User: Which surface of the target does this minibinder cover? The target is methylated-DNA--protein-cysteine methyltransferase from Candidatus Schekmanbacteria, possibly just one domain of it.

Target sequence: MEGSHVIEIFYSSFESKIGRIFIAATKNGLCRLCLCNKENIFLKELKNGLKGEIEFNKSFTHLEQYINILRSYFQKKEKNLHLPVEFLFGTKFQKKVWMALRKIPYGETRSYNFIAKSISKNRASRAVGNAVGNNPIPIIIPCHRVIRKNGNLGGFALGIEIKKKLLKVESQL

Starting binder: SEEELEEALKKMSVEELKELFIEFAKRGLKAEANRVYLELMRRAGGRAAEEVMDMLAAMNPEGFYEFLQ

Backbone model:
Amino acid sequence: MEGSHVIEIFYSSFESKIGRIFIAATKNGLCRLCLCNKENIFLKELKNGLKGEIEFNKSFTHLEQYINILRSYFQKKEKNLHLPVEFLFGTKFQKKVWMALRKIPYGETRSYNFIAKSISKNRASRAVGNAVGNNPIPIIIPCHRVIRKNGNLGGFALGIEIKKKLLKVESQL
Amino acid sequence: SEEELEEALKKMSVEELKELFIEFAKRGLKAEANRVYLELMRRAGGRAAEEVMDMLAAMNPEGFYEFLQ
């Protein structure tokens, strides 16, 4: 029988200097970005944590403008990745953290403690670290720009080598 | 249709796109506003599009946060 509303998710992929990127969006904005080699793995991860009936539509056309802007970012022609997003999951705290990450300017970094302080949770640096690591849309939500106070890179959702590459993209003259 | 919207947006000036974005955002037409925003970024770059986001935030902070961030 017909159930509740169906969430329609469009997805596509492209090659980049950091590897193959899969990206997904709803009509409201980007909802997921992963660095992975296989479509079925991406779709499994995309389904994880989602509820209800979901329709996945592979469509370069629906993702084309997002992909073109990301390509320009990797070519160092575009520094602003304030693209429309929609968080299909996440606690209120997680979303607060991810929105705070968006405020970190291109080419700059902030500590985990700085992010915790910026959302009025000064003692929550560990919880911030967890939320940063669960970022569903890395690069766009710039979790790579968060490092430890001592300068140590810490962890990263796409792996520390990718974090280094993204920081290098943003540090060029 | 999406195709018709895309063709219409390509014919609009940057100033017309800014006005259209704000109109769609005020009406809660998120998908349409997102499409206009992407065209603004393509045509005028991220800084120009960011200016529109700043204007919207100043005029309607609650709507802005629900809409794009």

Reply: It covers a target helix bearing Q65, Y66 and I69, the loop from E78 to P84, and another loop at K27 and N28. The binder's third helix supplies most of the contacts. All structures and binding effects here come from computation, not measurement. Each design is compared with the template, the best binder so far.

User: So if I introduce M41→W, does predicted binding go down?

Reply: No, it goes up. In the third helix, methionine rests against the target's I69 and L83. Tryptophan keeps both and also reaches E78, N80 and H82, so its broad ring probably fills the space between target helix and loop more completely. Elsewhere, the binder gains backbone hydrogen bonds to N28 and Q65 and a contact with M99, while losing a hydrogen bond to H62. This design becomes the template.

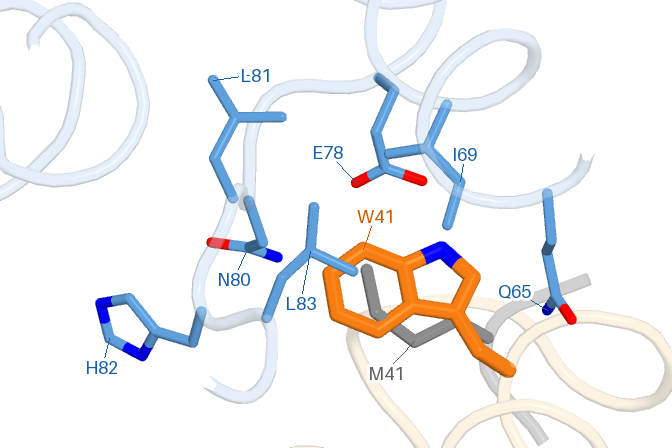
M41→W beside target I69, E78, N80, H82 and L83, with the old side chain gray, the new one orange and target residues blue. Only one of the repeated predictions is pictured each time, with dashes for its possible hydrogen bonds; the text counts only contacts that most of the models share.

User: Explain what R42→V does to binding.

Reply: It is predicted to impair binding. Arginine, in the third helix, only grazes the target's Q65, yet with valine the binder has no reliable placement. So small a contact hardly explains that; valine's weaker preference for helices may contribute. R42 stays.

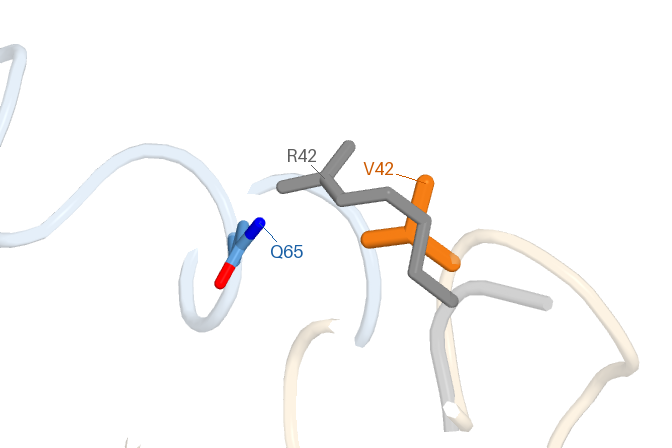
R42→V near target Q65.

User: Is R47→E expected to increase affinity?

Reply: No; essentially no change is expected. Both side chains just brush the target's N80 from the fourth helix, suggesting that charge matters little at this peripheral spot. The template keeps arginine.

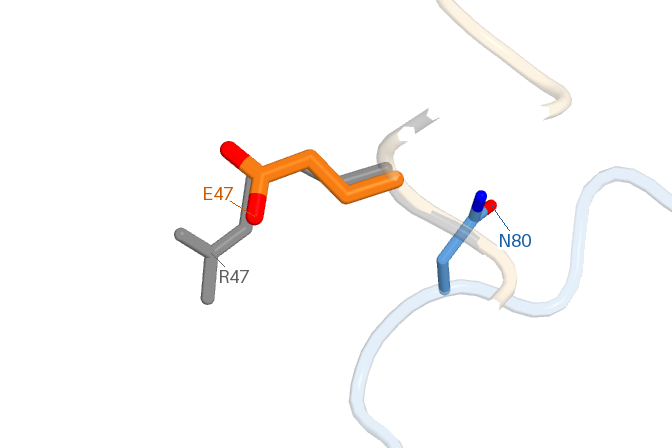
R47→E near target N80.

User: If I introduce L38→E, does predicted binding go down?

Reply: Yes, it drops sharply. Leucine, in the third helix, nestles against the target's Q65, Y66 and P84, while its backbone hydrogen-bonds to Q65. With glutamate, no dependable complex emerges. Burying a charge against tyrosine and proline rings is probably costly, and L38 remains.

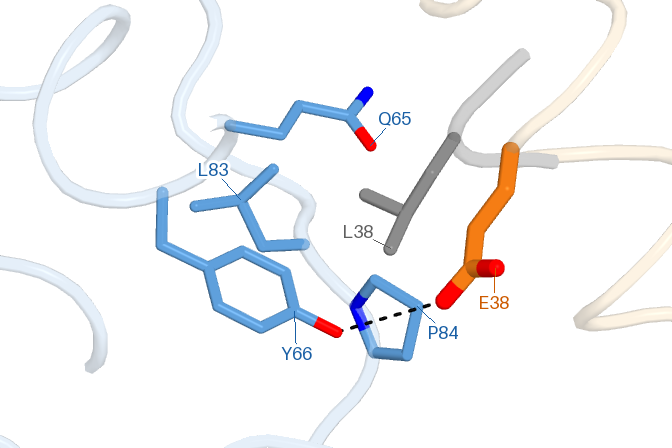
L38→E among target Q65, Y66, L83 and P84.

User: What does K30→Y do to binding?

Reply: It severely impairs predicted binding. Lysine lies against the target's N28 from the third helix, whereas the tyrosine design cannot be placed with confidence. A rigid ring may not fit where a slender, flexible chain does. The template keeps K30.

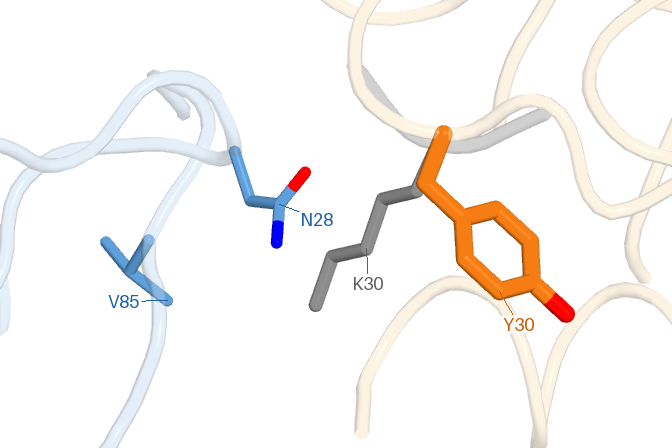
K30→Y beside target N28 and V85.

User: Is N34→T expected to increase affinity?

Reply: Yes, a large increase is expected. In the template's third helix, asparagine hydrogen-bonds to the target's Y66 and K27 backbone and touches P84. Threonine instead bonds to the N28 backbone and fits against both N28 and P84. Its hydroxyl and methyl groups plausibly suit this partly polar, partly nonpolar spot. The binder's Y65 and Q69 also gain contacts with target M99 and F87, respectively. This is the new template.

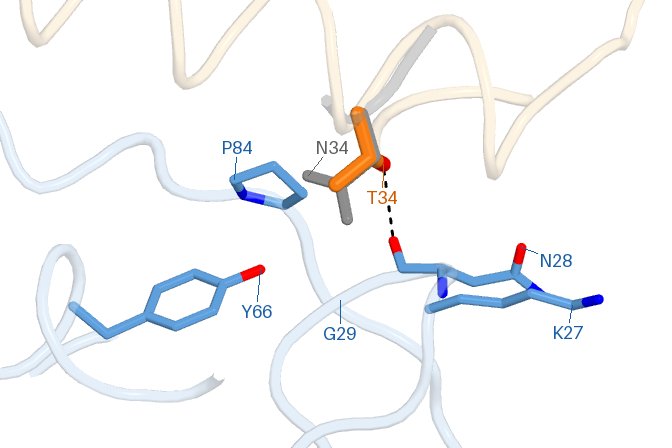
N34→T among target K27, N28, Y66 and P84.

User: So if I introduce E2→N, does predicted binding go down?

Reply: No, it holds steady. This first-helix glutamate hydrogen-bonds to the target's H62 in the starting design, but has no lasting contact in the template. Asparagine finds none either, so there seems little to lose. E2 stays.

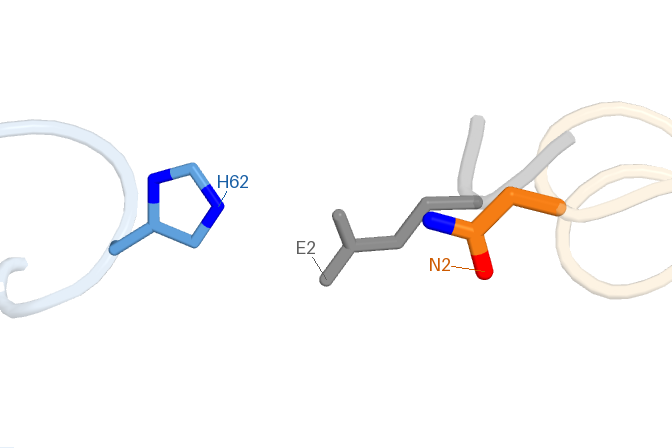
E2→N with target H62.

User: Explain what A31→M does to binding.

Reply: It leaves predicted binding about the same. Both residues touch the target's K27 from the third helix and hydrogen-bond to N28 through their own backbone, so the longer side chain finds no new partner. A salt bridge appears between binder E2 and target K27 without evident benefit. Alanine is retained.

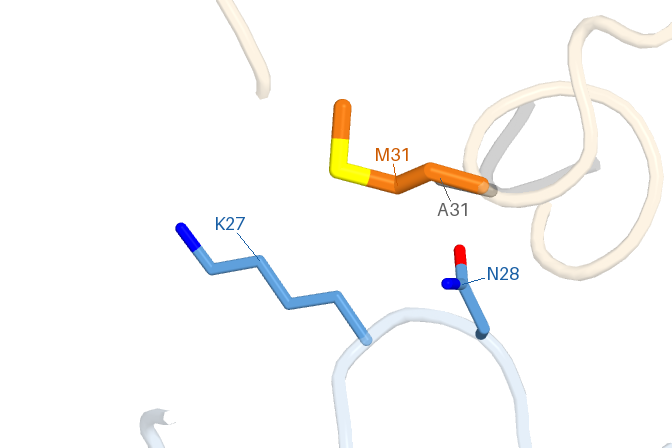
A31→M beside target K27 and N28.

User: Is M53→L expected to increase affinity?

Reply: Yes, an increase is expected. Methionine, in the fourth helix, only skims the target's H82, while leucine settles against it. The branched, less flexible side chain probably offers the histidine ring a firmer nonpolar surface. L53 joins the template.

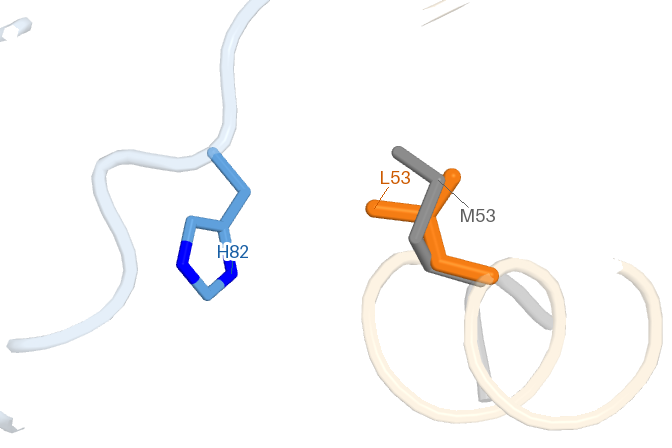
M53→L beside target H82.

User: If I introduce F67→M, does predicted binding go down?

Reply: Yes, it drops steeply. Phenylalanine, in the fifth helix, rests on the target's P84, and methionine makes no consistent target contact. Binder K30 also loses a hydrogen bond to the V85 backbone, Y65 leaves M99, and W41 trades E78 for L81 and H82. Aromatic rings pair well with proline, and this one may steady the whole arrangement. F67 stays.

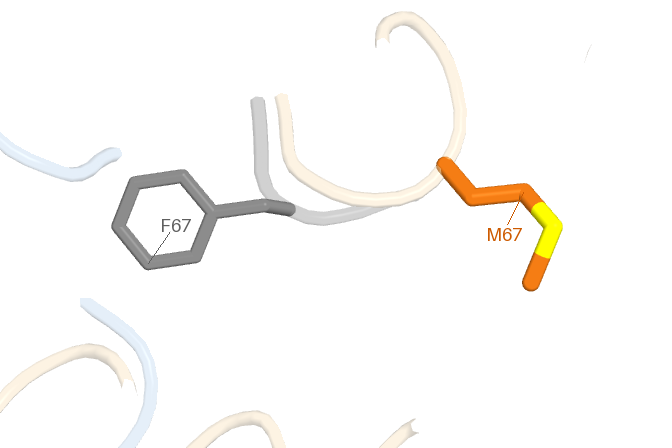
F67→M, with the old binder laid onto the new pose and no target residue close enough to draw.

User: What does R42→K do to binding?

Reply: Predicted binding is essentially unchanged. Lysine, like arginine, makes only glancing contact with the target's Q65. Given the decline with valine, this position may prefer a long, helix-friendly or positively charged side chain. The template keeps arginine.

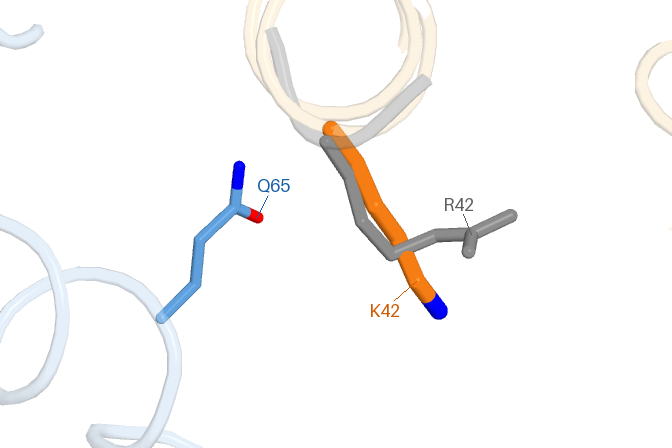
R42→K near target Q65.

User: Is W41→Y expected to increase affinity?

Reply: No; a decrease is expected. Tyrosine keeps the target's I69 and hydrogen-bonds to E78, but gives up tryptophan's contacts with N80 and L83. The binder's G46 backbone also loses its bond to N80, although E50 gains one. Since methionine and tyrosine both trail tryptophan, broad coverage seems to matter more here than an added hydrogen bond. W41 remains.

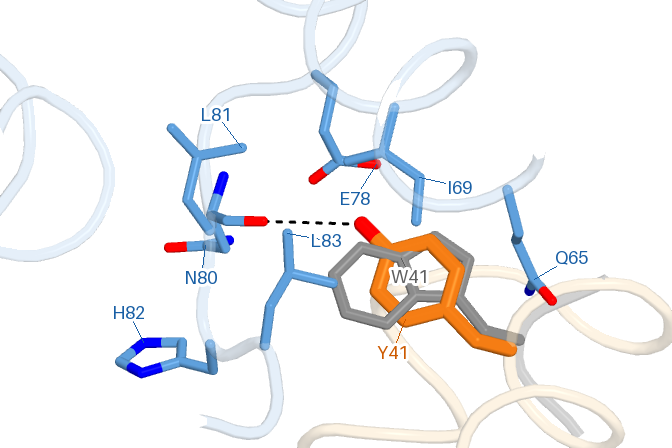
W41→Y among target I69, E78, N80 and L83.

User: So if I introduce E50→R, does predicted binding go down?

Reply: No, it holds steady. In the template, this fourth-helix glutamate only brushes the target's N80. Arginine reaches H82, lying against it and forming a hydrogen bond, and binder L68 meets H82 too. However, binder L38 loses its P84 contact and its backbone bond to Q65, so gains and losses may cancel. E50 stays.

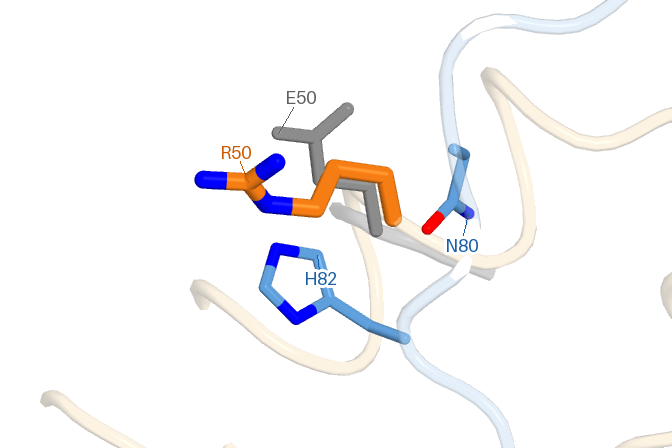
E50→R near target N80 and H82.

User: Explain what K30→Q does to binding.

Reply: It impairs predicted binding. Lysine touches the target's N28 and reaches across to hydrogen-bond with the V85 backbone. The shorter glutamine stays against N28 and bonds to that residue's backbone instead. The binder's L38, Y65 and Q69 lose contacts as well. Together with the tyrosine result, this suggests that the site suits lysine's flexible reach and charged tip, so it stays.

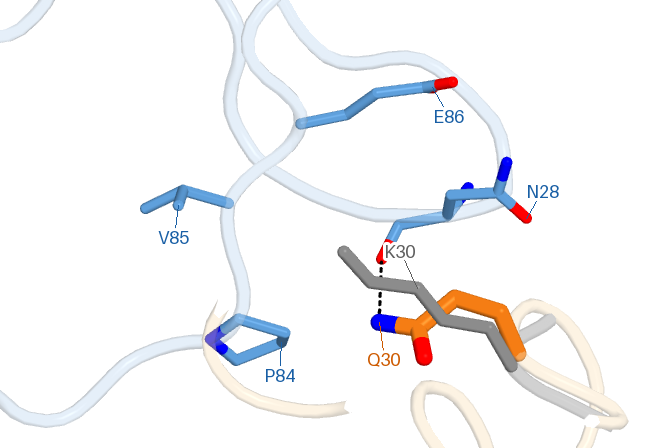
K30→Q beside target N28, P84, V85 and E86.

User: Is V52→A expected to increase affinity?

Reply: No; no real change is expected. Neither residue keeps contact with the target from this spot in the fourth helix. Binder L38 slips away from target P84, apparently at little cost. The template retains valine.

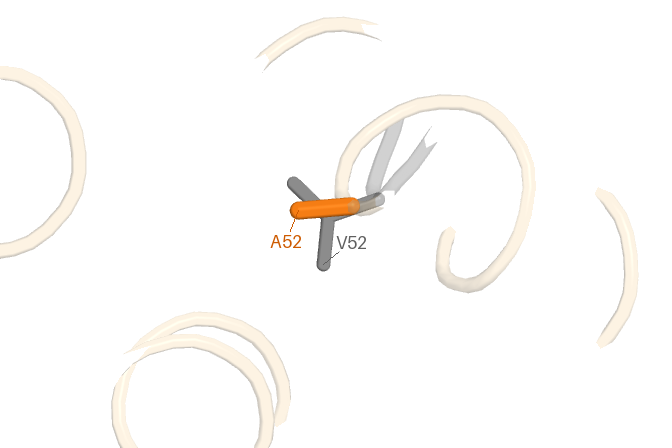
V52→A, with no target residue close enough to draw.

User: If I introduce L68→Y, does predicted binding go down?

Reply: No, it stays level. Leucine, in the fifth helix, hydrogen-bonds to the target's R102 through its own backbone. Tyrosine keeps that bond, lies against H82, M99 and R102, and adds hydrogen bonds to H82 and R102. The contacts do not explain why this brings no gain. L68 stays.

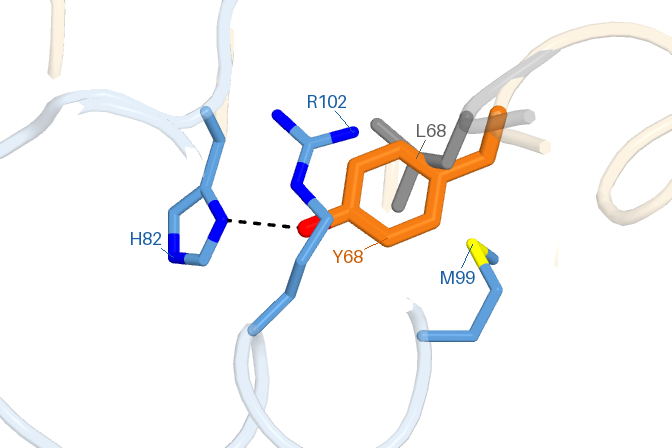
L68→Y among target H82, M99 and R102.

User: What does L38→V do to binding?

Reply: It greatly impairs predicted binding. Valine still touches the target's Q65 and Y66, but loses P84 and the backbone bond to Q65. Other designs shed those contacts with little effect, so they are probably only part of the story. With glutamate also faring badly, the site seems to need leucine's length and shape as well as its nonpolar character. L38 remains.

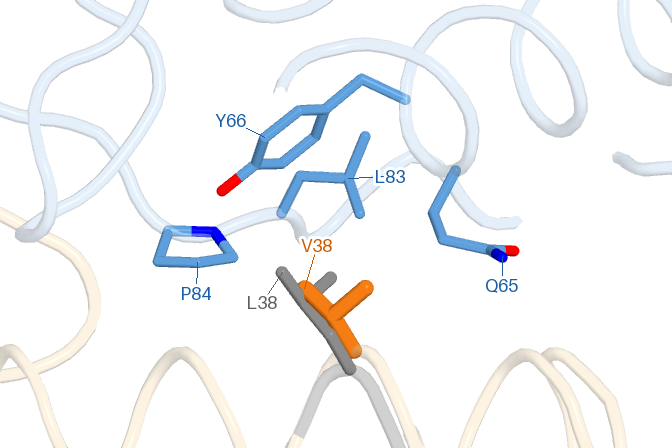
L38→V among target Q65, Y66, L83 and P84.

User: Is E50→A expected to increase affinity?

Reply: No; it is expected to stay about the same. Alanine grazes the target's N80 just as glutamate does, and a salt bridge between binder E2 and target K27 brings no apparent reward. With negative, positive and small side chains all comparable, position 50 looks permissive. The template is unchanged.

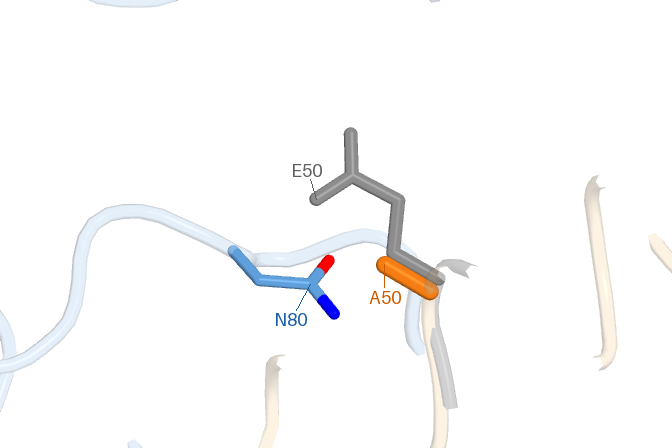
E50→A near target N80.

User: Which design is best overall?

Reply: The one carrying N34→T/M41→W/M53→L, which is predicted to bind far better than the starting binder and has a confidently modelled interface.

Final sequence: SEEELEEALKKMSVEELKELFIEFAKRGLKAEATRVYLELWRRAGGRAAEEVLDMLAAMNPEGFYEFLQ

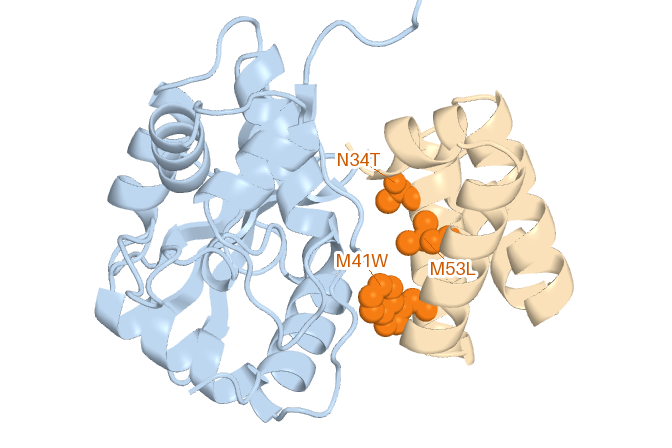
The whole final complex, with the target pale blue, the binder pale orange and side chains that differ from the start as orange spheres.

User: What does this target want from a binder?

Reply: The predictions favor a third helix fitted closely to the target, with a long, flexible lysine at binder position 30 reaching the V85 backbone and a compact threonine at 34 between N28 and P84. They favor leucine at 38 against Q65, Y66 and P84, and a broad tryptophan at 41 spanning I69 and the loop from E78 to L83. From the later helices, leucine at 53 suits the target's H82, and an aromatic ring at 67 suits P84. Binder Y37 also lies against P84 and bonds to the H82 backbone, though no mutation tests it.

The predictions argue against a charged or shorter side chain at binder position 38, tyrosine or glutamine at 30, a smaller side chain at 41, valine at 42 and methionine at 67. Positions 2, 31, 47, 50, 52 and 68 tolerate the mutations tried, and extra contacts around them do not by themselves raise predicted affinity.